Minibinder design against a Clostridium PRD domain-containing protein

Target sequence: MNLKERIKILKDANQIDNSVEVSLLNIINMFWDNFNIKLTEKNGSMLITHLAVALERIKQGKCKTGIDEDIYKEIQQNEFYGKSVNALSKIADICNIDIPYNEQTFIIMHLCTLFQNNLWESD

Starting binder, 88 residues: MNRLFRMLLKIEVAILIDSGNEELLLEEAKEAAEAGAFDAFLAALSRYAERSSGEDRRRAEKIEKVVASAGNDDPVELAREVIRALRQ

Computed backbone of the complex, before any changes:
């Protein structure tokens, strides 16, 4: 399984449309171009699945309850929080949408995990 | 790190069950098996059942039953049992 195959499964299941599919592929390219991170099934499967469902939910005008506040306070202390906020901004630009605060909290948690794991794997 | 993985897995499992994406739920179980993360996958199912009991009690009860009778340390077989139970 690779991320392109994961995105196709999500699309074939009608969970995302062509627009979200293209956005996800552009997001994968953005991580390579701007962060020198090759997204794979191992490091990116949960992020890609979450983004797919969240982006489709946002397009429908639906909003989900955010992450628990005590947990998010801990995420904000993560050394990769600032880098994750920057990456989220680039994701929003690629998708040409405003991402609601509650959705941002879960995406930032995924991004912190991605950057933290990449630090350990890059050597 | 183990704590973040467990939190992310709970979120992922809930997404896949809610959307009825059986193919990706099985794939997530395969990835958990490869990672030696049976207890994390079991905990994710338990968390989903807890969250659902107030809104979808029938689905929660079916998942709780599968979790309670888990005699298999294989996340893939557990995921198959969940899928089978939810189709009923």
């Amino acid at each position: 399984m690779n991320l392109k195959e994961r995105i196709k499964i999500l699309k074939d299941a009608n969970q995302i449309d062509n627009s979200v599919e293209v956005s996800l592929l552009n997001i994968i390219n953005m991580f390579w171009d701007n962060f020198n991170i090759k997204l794979t099934e191992k490091n990116g499967s949960m992020l890609i699945t979450h983004l797919a469902v969240a982006l489709e939910r946002i397009k429908q005008g639906k909003c989900k309850t955010g992450i628990d506040e005590d947990i998010y306070k801990e995420i904000q202390q993560n050394e990769f929080y600032g880098k994750s906020v920057n990456a989220l901004s680039k994701i929003a630009d690629i998708c040409n949408i405003d991402i609601p605060y509650n959705e941002q909290t879960f995406i930032i948690m995924h991004l912190c995990t991605l950057f933290q794991n990449n630090l350990w794997e890059s050597d | 790190m183990n704590r973040l993985f467990r939190m992310l897995l709970k979120i992922e499992v809930a997404i896949l069950i809610d959307s009825g994406n059986e193919e990706l739920l099985l794939e997530e179980a395969k990835e958990a098996a490869e990672a030696g993360a049976f207890d994390a996958f079991l905990a994710a199912l338990s968390r989903y059942a807890e969250r659902s009991s107030g809104e979808d009690r029938r689905r929660a009860e079916k998942i709780e039953k599968v979790v309670a009778s888990a005699g298999n340390d294989d996340p893939v077989e557990l995921a198959r049992e969940v899928i089978r139970a939810l189709r009923q």

The site was a mostly helical surface of the target. Binder helix 1 lay across target M46, T49, V53, F106, M109 and H110, while helix 2 covered target R6, I9 and L10. Salt bridges joined binder R3 to target E74, and binder E12 and E31 to target R6. Binder S19 and N21 hydrogen-bonded to target Q15.

All structures and binding effects were computed rather than measured, with a model scoring each interface. Every trial was built on and compared with the best design so far, called the reference. Mutations always refer to the binder.

1. I15A with E27W sent computed binding far below that of the starting design. I15 had rested against target V53, and E27 against target M1, near the like-charged target E41. The mutant could not be placed reliably, so its contacts were unknown. Lost hydrophobic packing and a bulky tryptophan were both plausible causes.

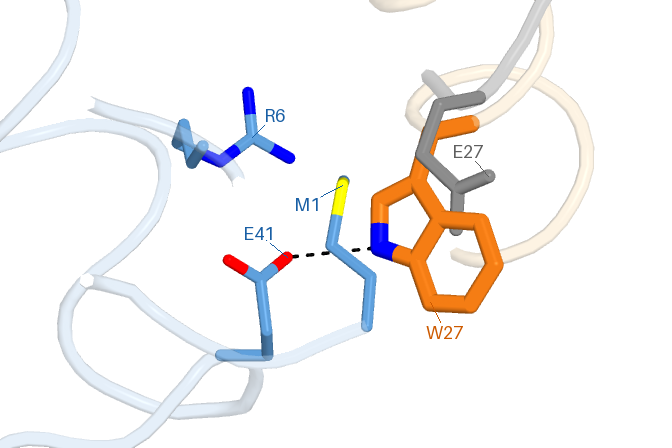
E27W with target M1, R6 and E41, showing the old side chain in gray, the new one in orange and target residues in blue. Only one of the repeated predictions is pictured each time, with dashes for its possible hydrogen bonds; the text counts only contacts that most of the models share.

2. E12V left computed binding about level and was not kept. The glutamate had formed a salt bridge with target R6 and a hydrogen bond with target T49. Valine lost both but still touched target M46 and T49, and binder L16 gained contact with the latter. Nonpolar packing may have made up for the polar bonds.

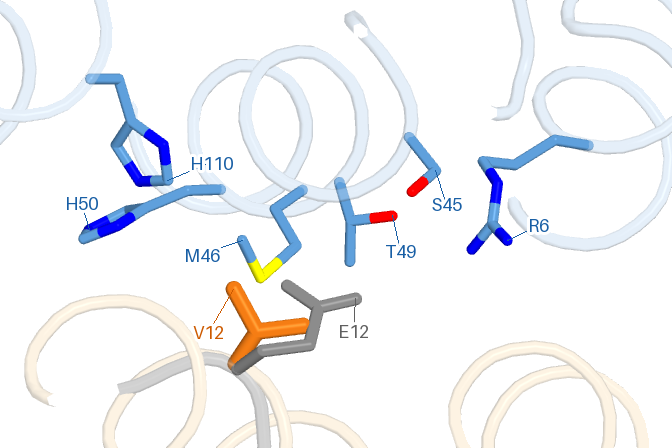
E12V with target R6, M46 and T49.

3. I11D with E23R raised computed binding greatly and became the reference. Like the isoleucine before it, D11 lay against target F106, but it added hydrogen bonds to target H50 and H110. Position 23 touched target I9 both before and after its charge was reversed. A carboxylate suits histidines that can donate hydrogen bonds, which offered a likely explanation, although neither mutation was tested alone.

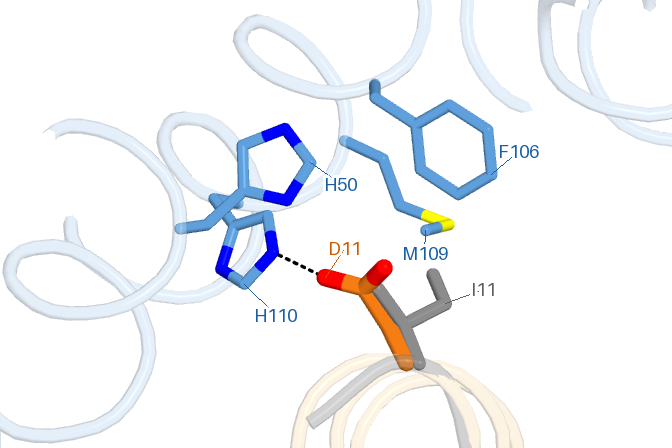
I11D with target H50, F106 and H110.

4. F5T with L8F was inferior to the reference by the score. T5 gave up the contact with target M46, while F8 kept the leucine's partners and added target F106. Binder D11 lost its hydrogen bond to target H110, and binder I15 its contact with target H50. The larger ring may have disturbed the fit around these histidines, despite gains at binder L9 and E28.

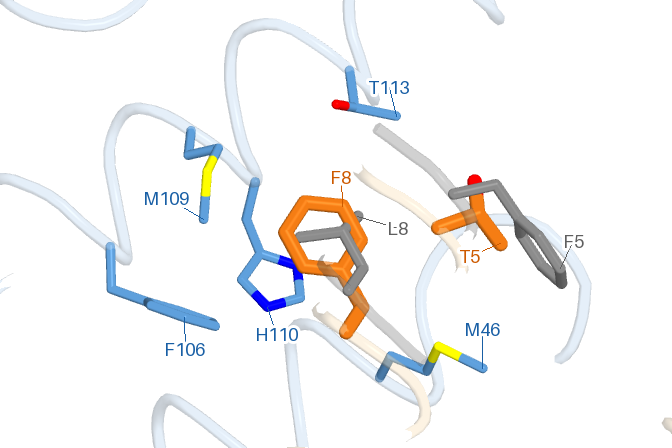
L8F and F5T with target M46, F106, M109 and H110.

5. D11T with L24I brought computed binding down sharply. The pair removed the carboxylate that had engaged target H50 and H110, and reshaped a helix 2 side chain seated against target R6, I9 and L10. The prediction yielded no dependable arrangement of the two proteins, so the damage could not be traced to either site.

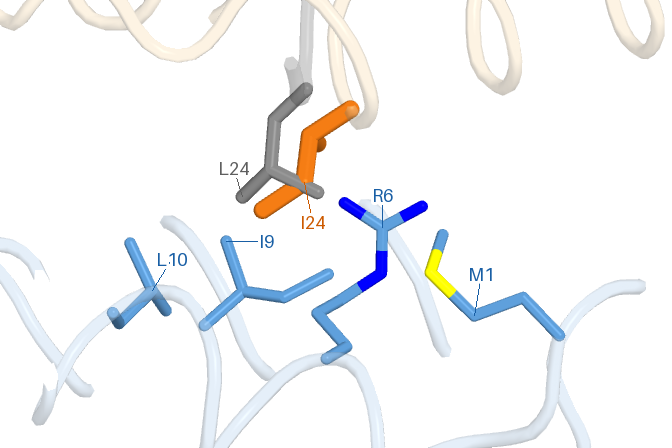
L24I with target R6, I9 and L10.

6. F5Y made no appreciable difference by the score, and F5 stayed. Tyrosine met target M46 as phenylalanine had, suggesting that this spot accepted either ring. Binder D11 again lost its bond to target H110, so that loss alone probably did not account for trial 4.

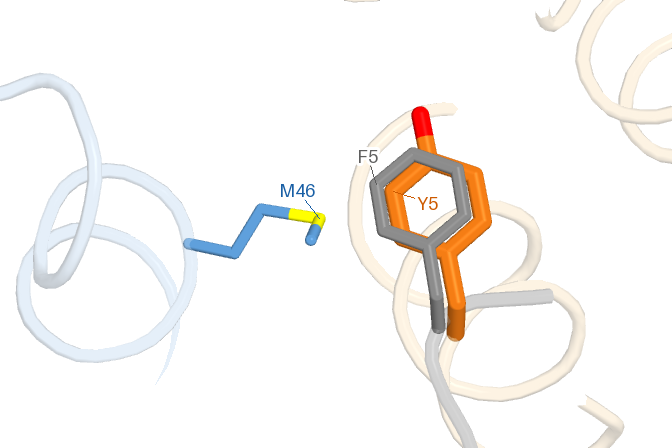
F5Y with target M46.

7. D11T with E12S was far inferior by the score. T11 only grazed target H50 and F106 and made neither histidine hydrogen bond. S12 retained target M46 but let go of R6 and T49, although binder E28 picked up a salt bridge to that arginine. Both D11T variants had now fared badly, which pointed toward the aspartate's importance without isolating it.

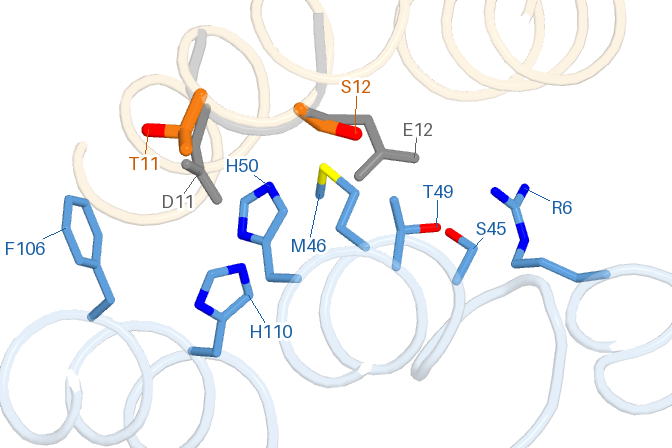
E12S and D11T with target R6, T49, H50 and H110.

8. With L8A, computed binding went up, and the mutant became the reference. Leucine had touched target M46, M109, H110 and T113, whereas alanine reached only M46. However, binder L4, F5 and L9 gained contacts with target C112, L119 and M46, respectively. The smaller side chain apparently let helix 1 settle more favorably along the surface.

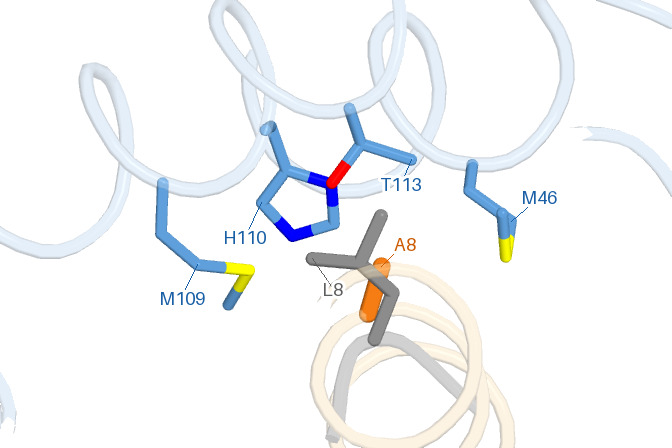
L8A with target M46, M109, H110 and T113.

9. L24F with A32V caused a large drop in computed binding. F24 kept target R6, I9 and L10 and also reached M1, while V32 lost the alanine's contact with target W120. Binder F5, M7 and L9 each lost a partner, though D11 and S19 gained contacts. Extra bulk on helix 2 may have shifted the seating of helix 1.

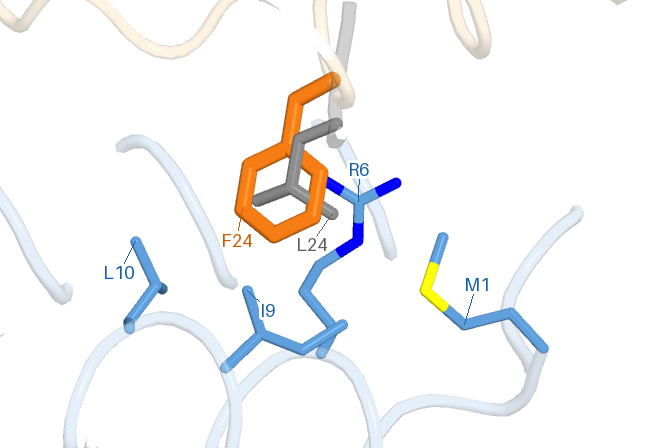
L24F with target M1, R6, I9 and L10.

10. L4W with A40N lowered computed binding. L4 had sat against target C112, but tryptophan lay against target E74, I75 and N78 instead. On helix 3, N40 lost the alanine's marginal contact with target W120. The indole may have been too large for the leucine's place, though the two effects were not separated.

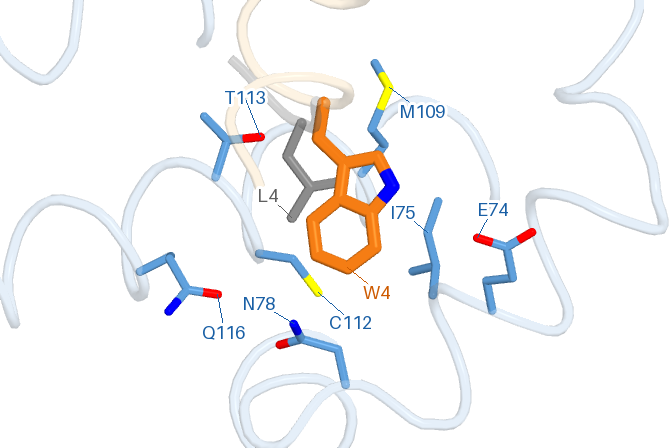
L4W with target E74, I75, N78 and C112.

11. L4S with L9W proved far inferior by the score. Serine exchanged packing against target C112 for hydrogen bonds with target T113. Tryptophan merely brushed target M46, where L9 had engaged both that residue and target W120. The new polar bonds seemingly could not replace the nonpolar fit of two leucines.

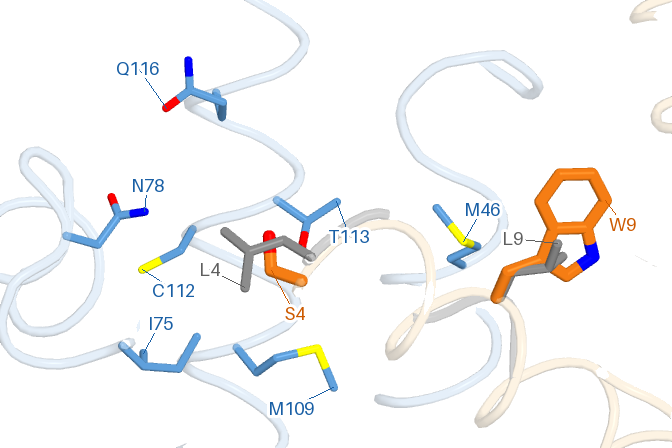
L4S and L9W with target M46, C112 and T113.

12. F5L with A32I roughly tied the reference by the score and was not carried forward. L5 kept target L119 and W120, lost M46 and N118, and gained T113. I32 lost contact with target W120. That a larger branched residue was tolerated here made L24F the likelier cause of the drop in trial 9.

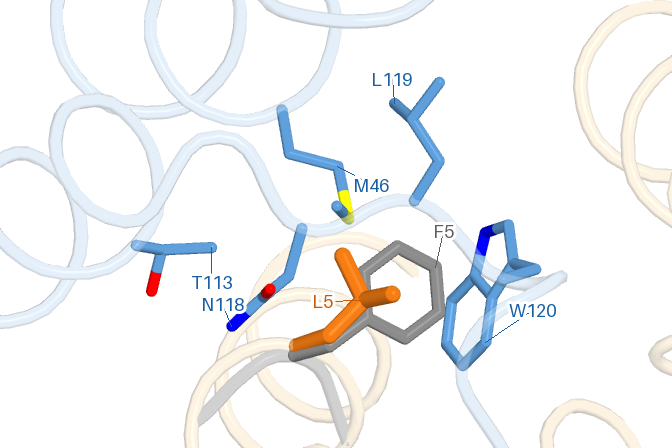
F5L with target M46, T113, L119 and W120.

13. After S19F with R23N, computed binding fell steeply. F19 lay against target L10, Q15 and V53, and a backbone hydrogen bond to Q15 replaced the serine's bond. N23 no longer reached target I9. Either crowding at position 19 or removal of the long, positive arginine could have outweighed the added hydrophobic contact.

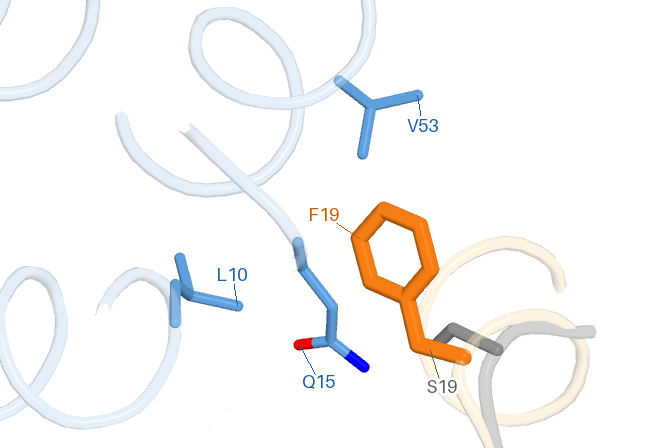
S19F with target L10, Q15 and V53.

14. A8Q with E12F was much inferior by the score. Q8 extended beyond target M46 to T113 and H110, hydrogen-bonding to the histidine. F12 stayed against target M46 and T49 but lost the glutamate's salt bridge and hydrogen bond. Valine had shed those same bonds harmlessly in trial 2, so excess bulk at one or both positions seemed the better explanation.

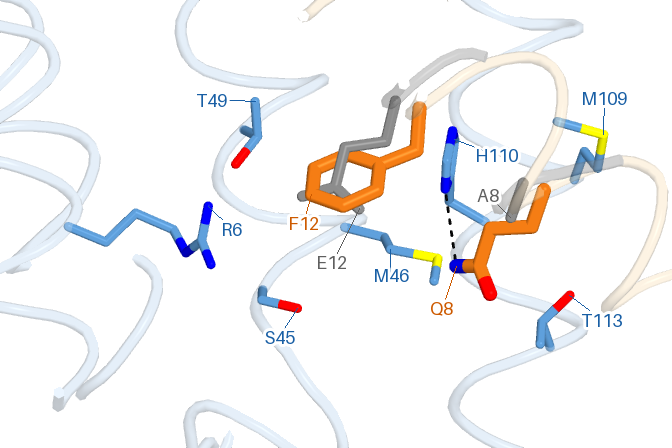
E12F and A8Q with target R6, M46, T49 and H110.

15. A8L with E31D took computed binding down. The restored leucine regained target M109, H110 and T113, while binder L4 and F5 lost target C112 and L119, undoing two gains from trial 8. D31 lost contact with target W120 and still held a negative charge near target E41. The result fit a preference for alanine at position 8, though E31D may have contributed.

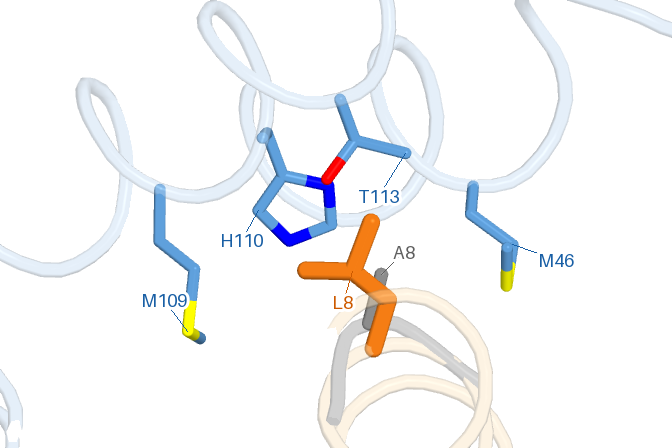
A8L with target M46, M109, H110 and T113.

16. M1N with E31L was superior by the score and became the reference. Binder position 1 made no lasting contact in either form. E31 had touched target W120 and sat near the like-charged target E41, whereas L31 packed against that glutamate. Binder A8 gained target T113, and binder E28 hydrogen-bonded to target S45. Relief of repulsion was plausible, but E31L was not isolated, and binder E27 now lay near target E41.

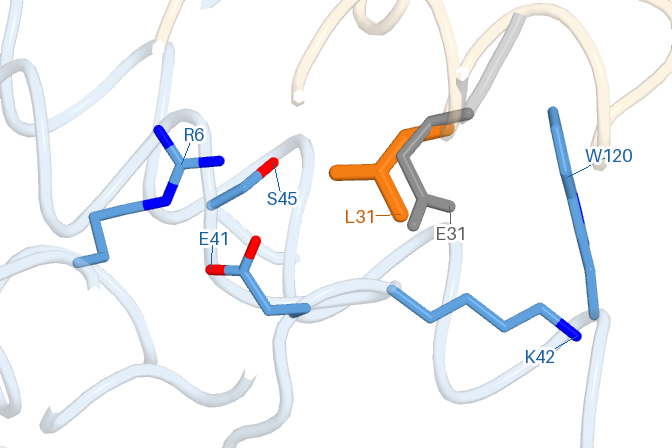
E31L with target E41, S45 and W120.

17. N2S with E12D left computed binding essentially unchanged, and neither was adopted. S2 lost the asparagine's hydrogen bond to target N117. The shorter D12 kept target M46 but no longer reached R6 or T49. Those bonds may have mattered little, or been offset by new packing of binder F5 against target L119 and W120, and binder L31 against target W120.

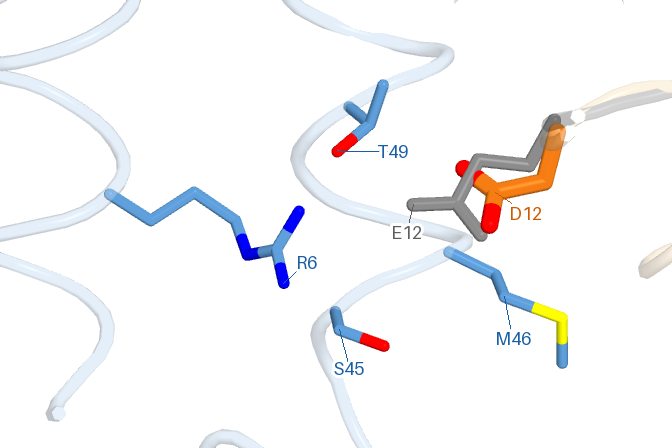
E12D with target R6, M46 and T49.

18. With L16F and N21S, computed binding went far down. L16 had only skimmed target T49, while N21, in the loop between helices 1 and 2, had hydrogen-bonded to target Q15. The modelled complex was too uncertain to reveal new contacts, so crowding by the ring and loss of the loop bond remained guesses.

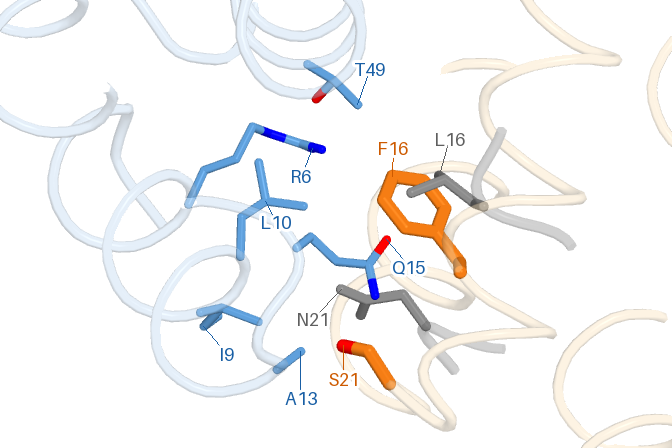
N21S and L16F with target Q15 and T49.

19. L16Q with N21H was inferior by a wide margin in the score. H21 preserved the hydrogen bond to target Q15 and added packing there, while Q16 lightly touched target R6 and T49. Binder D11 lost target F106, and binder I15 lost target H50 and V53. Contacts at the mutated positions did not explain the drop, but the losses elsewhere suggested that helix 1 had shifted.

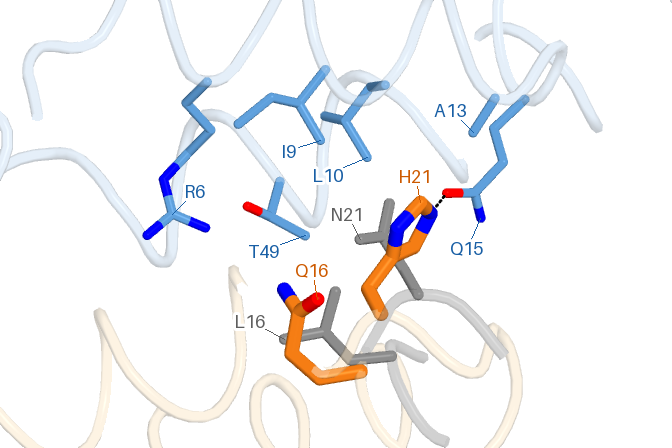
N21H and L16Q with target R6, Q15 and T49.

The best design came from trial 16 and carried M1N, L8A, I11D, E23R and E31L. It was far superior to the start by the score, and its interface was predicted with confidence.

Final binder: NNRLFRMALKDEVAILIDSGNERLLLEEAKLAAEAGAFDAFLAALSRYAERSSGEDRRRAEKIEKVVASAGNDDPVELAREVIRALRQ

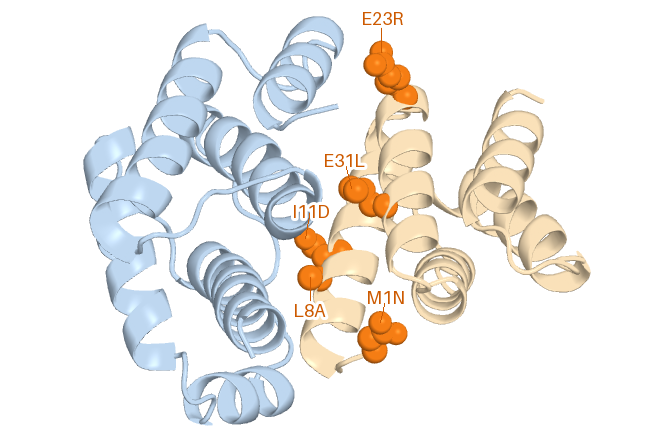
The final complex, with the target in pale blue, the binder in pale orange and side chains that differ from the start as orange spheres.

On helix 1, the predictions favored a small residue at position 8, facing target M46 and T113, and aspartate at 11, which bonded to target H50 and H110 and, in the final design, K64. Around them, leucines at 4 and 9 and isoleucine at 15 supplied nonpolar packing. Position 5 accepted phenylalanine, tyrosine or leucine, and position 12 accepted glutamate, aspartate or valine. Binder R3 and M7 also contacted the target but were never varied.

Further along, the predictions favored polar S19 and N21 beside target Q15, arginine at 23 against target I9, leucine at 24 against target R6, I9 and L10, and leucine rather than an acid at 31, near target E41. They disfavored designs with threonine at 11, replacements of L16 and N21 together, or new aromatic bulk at 4, 8, 9, 12, 19, 24 or 27, even where it added contacts. Most of these preferences rested on paired mutations, and alanine at 8 was the only improvement shown on its own.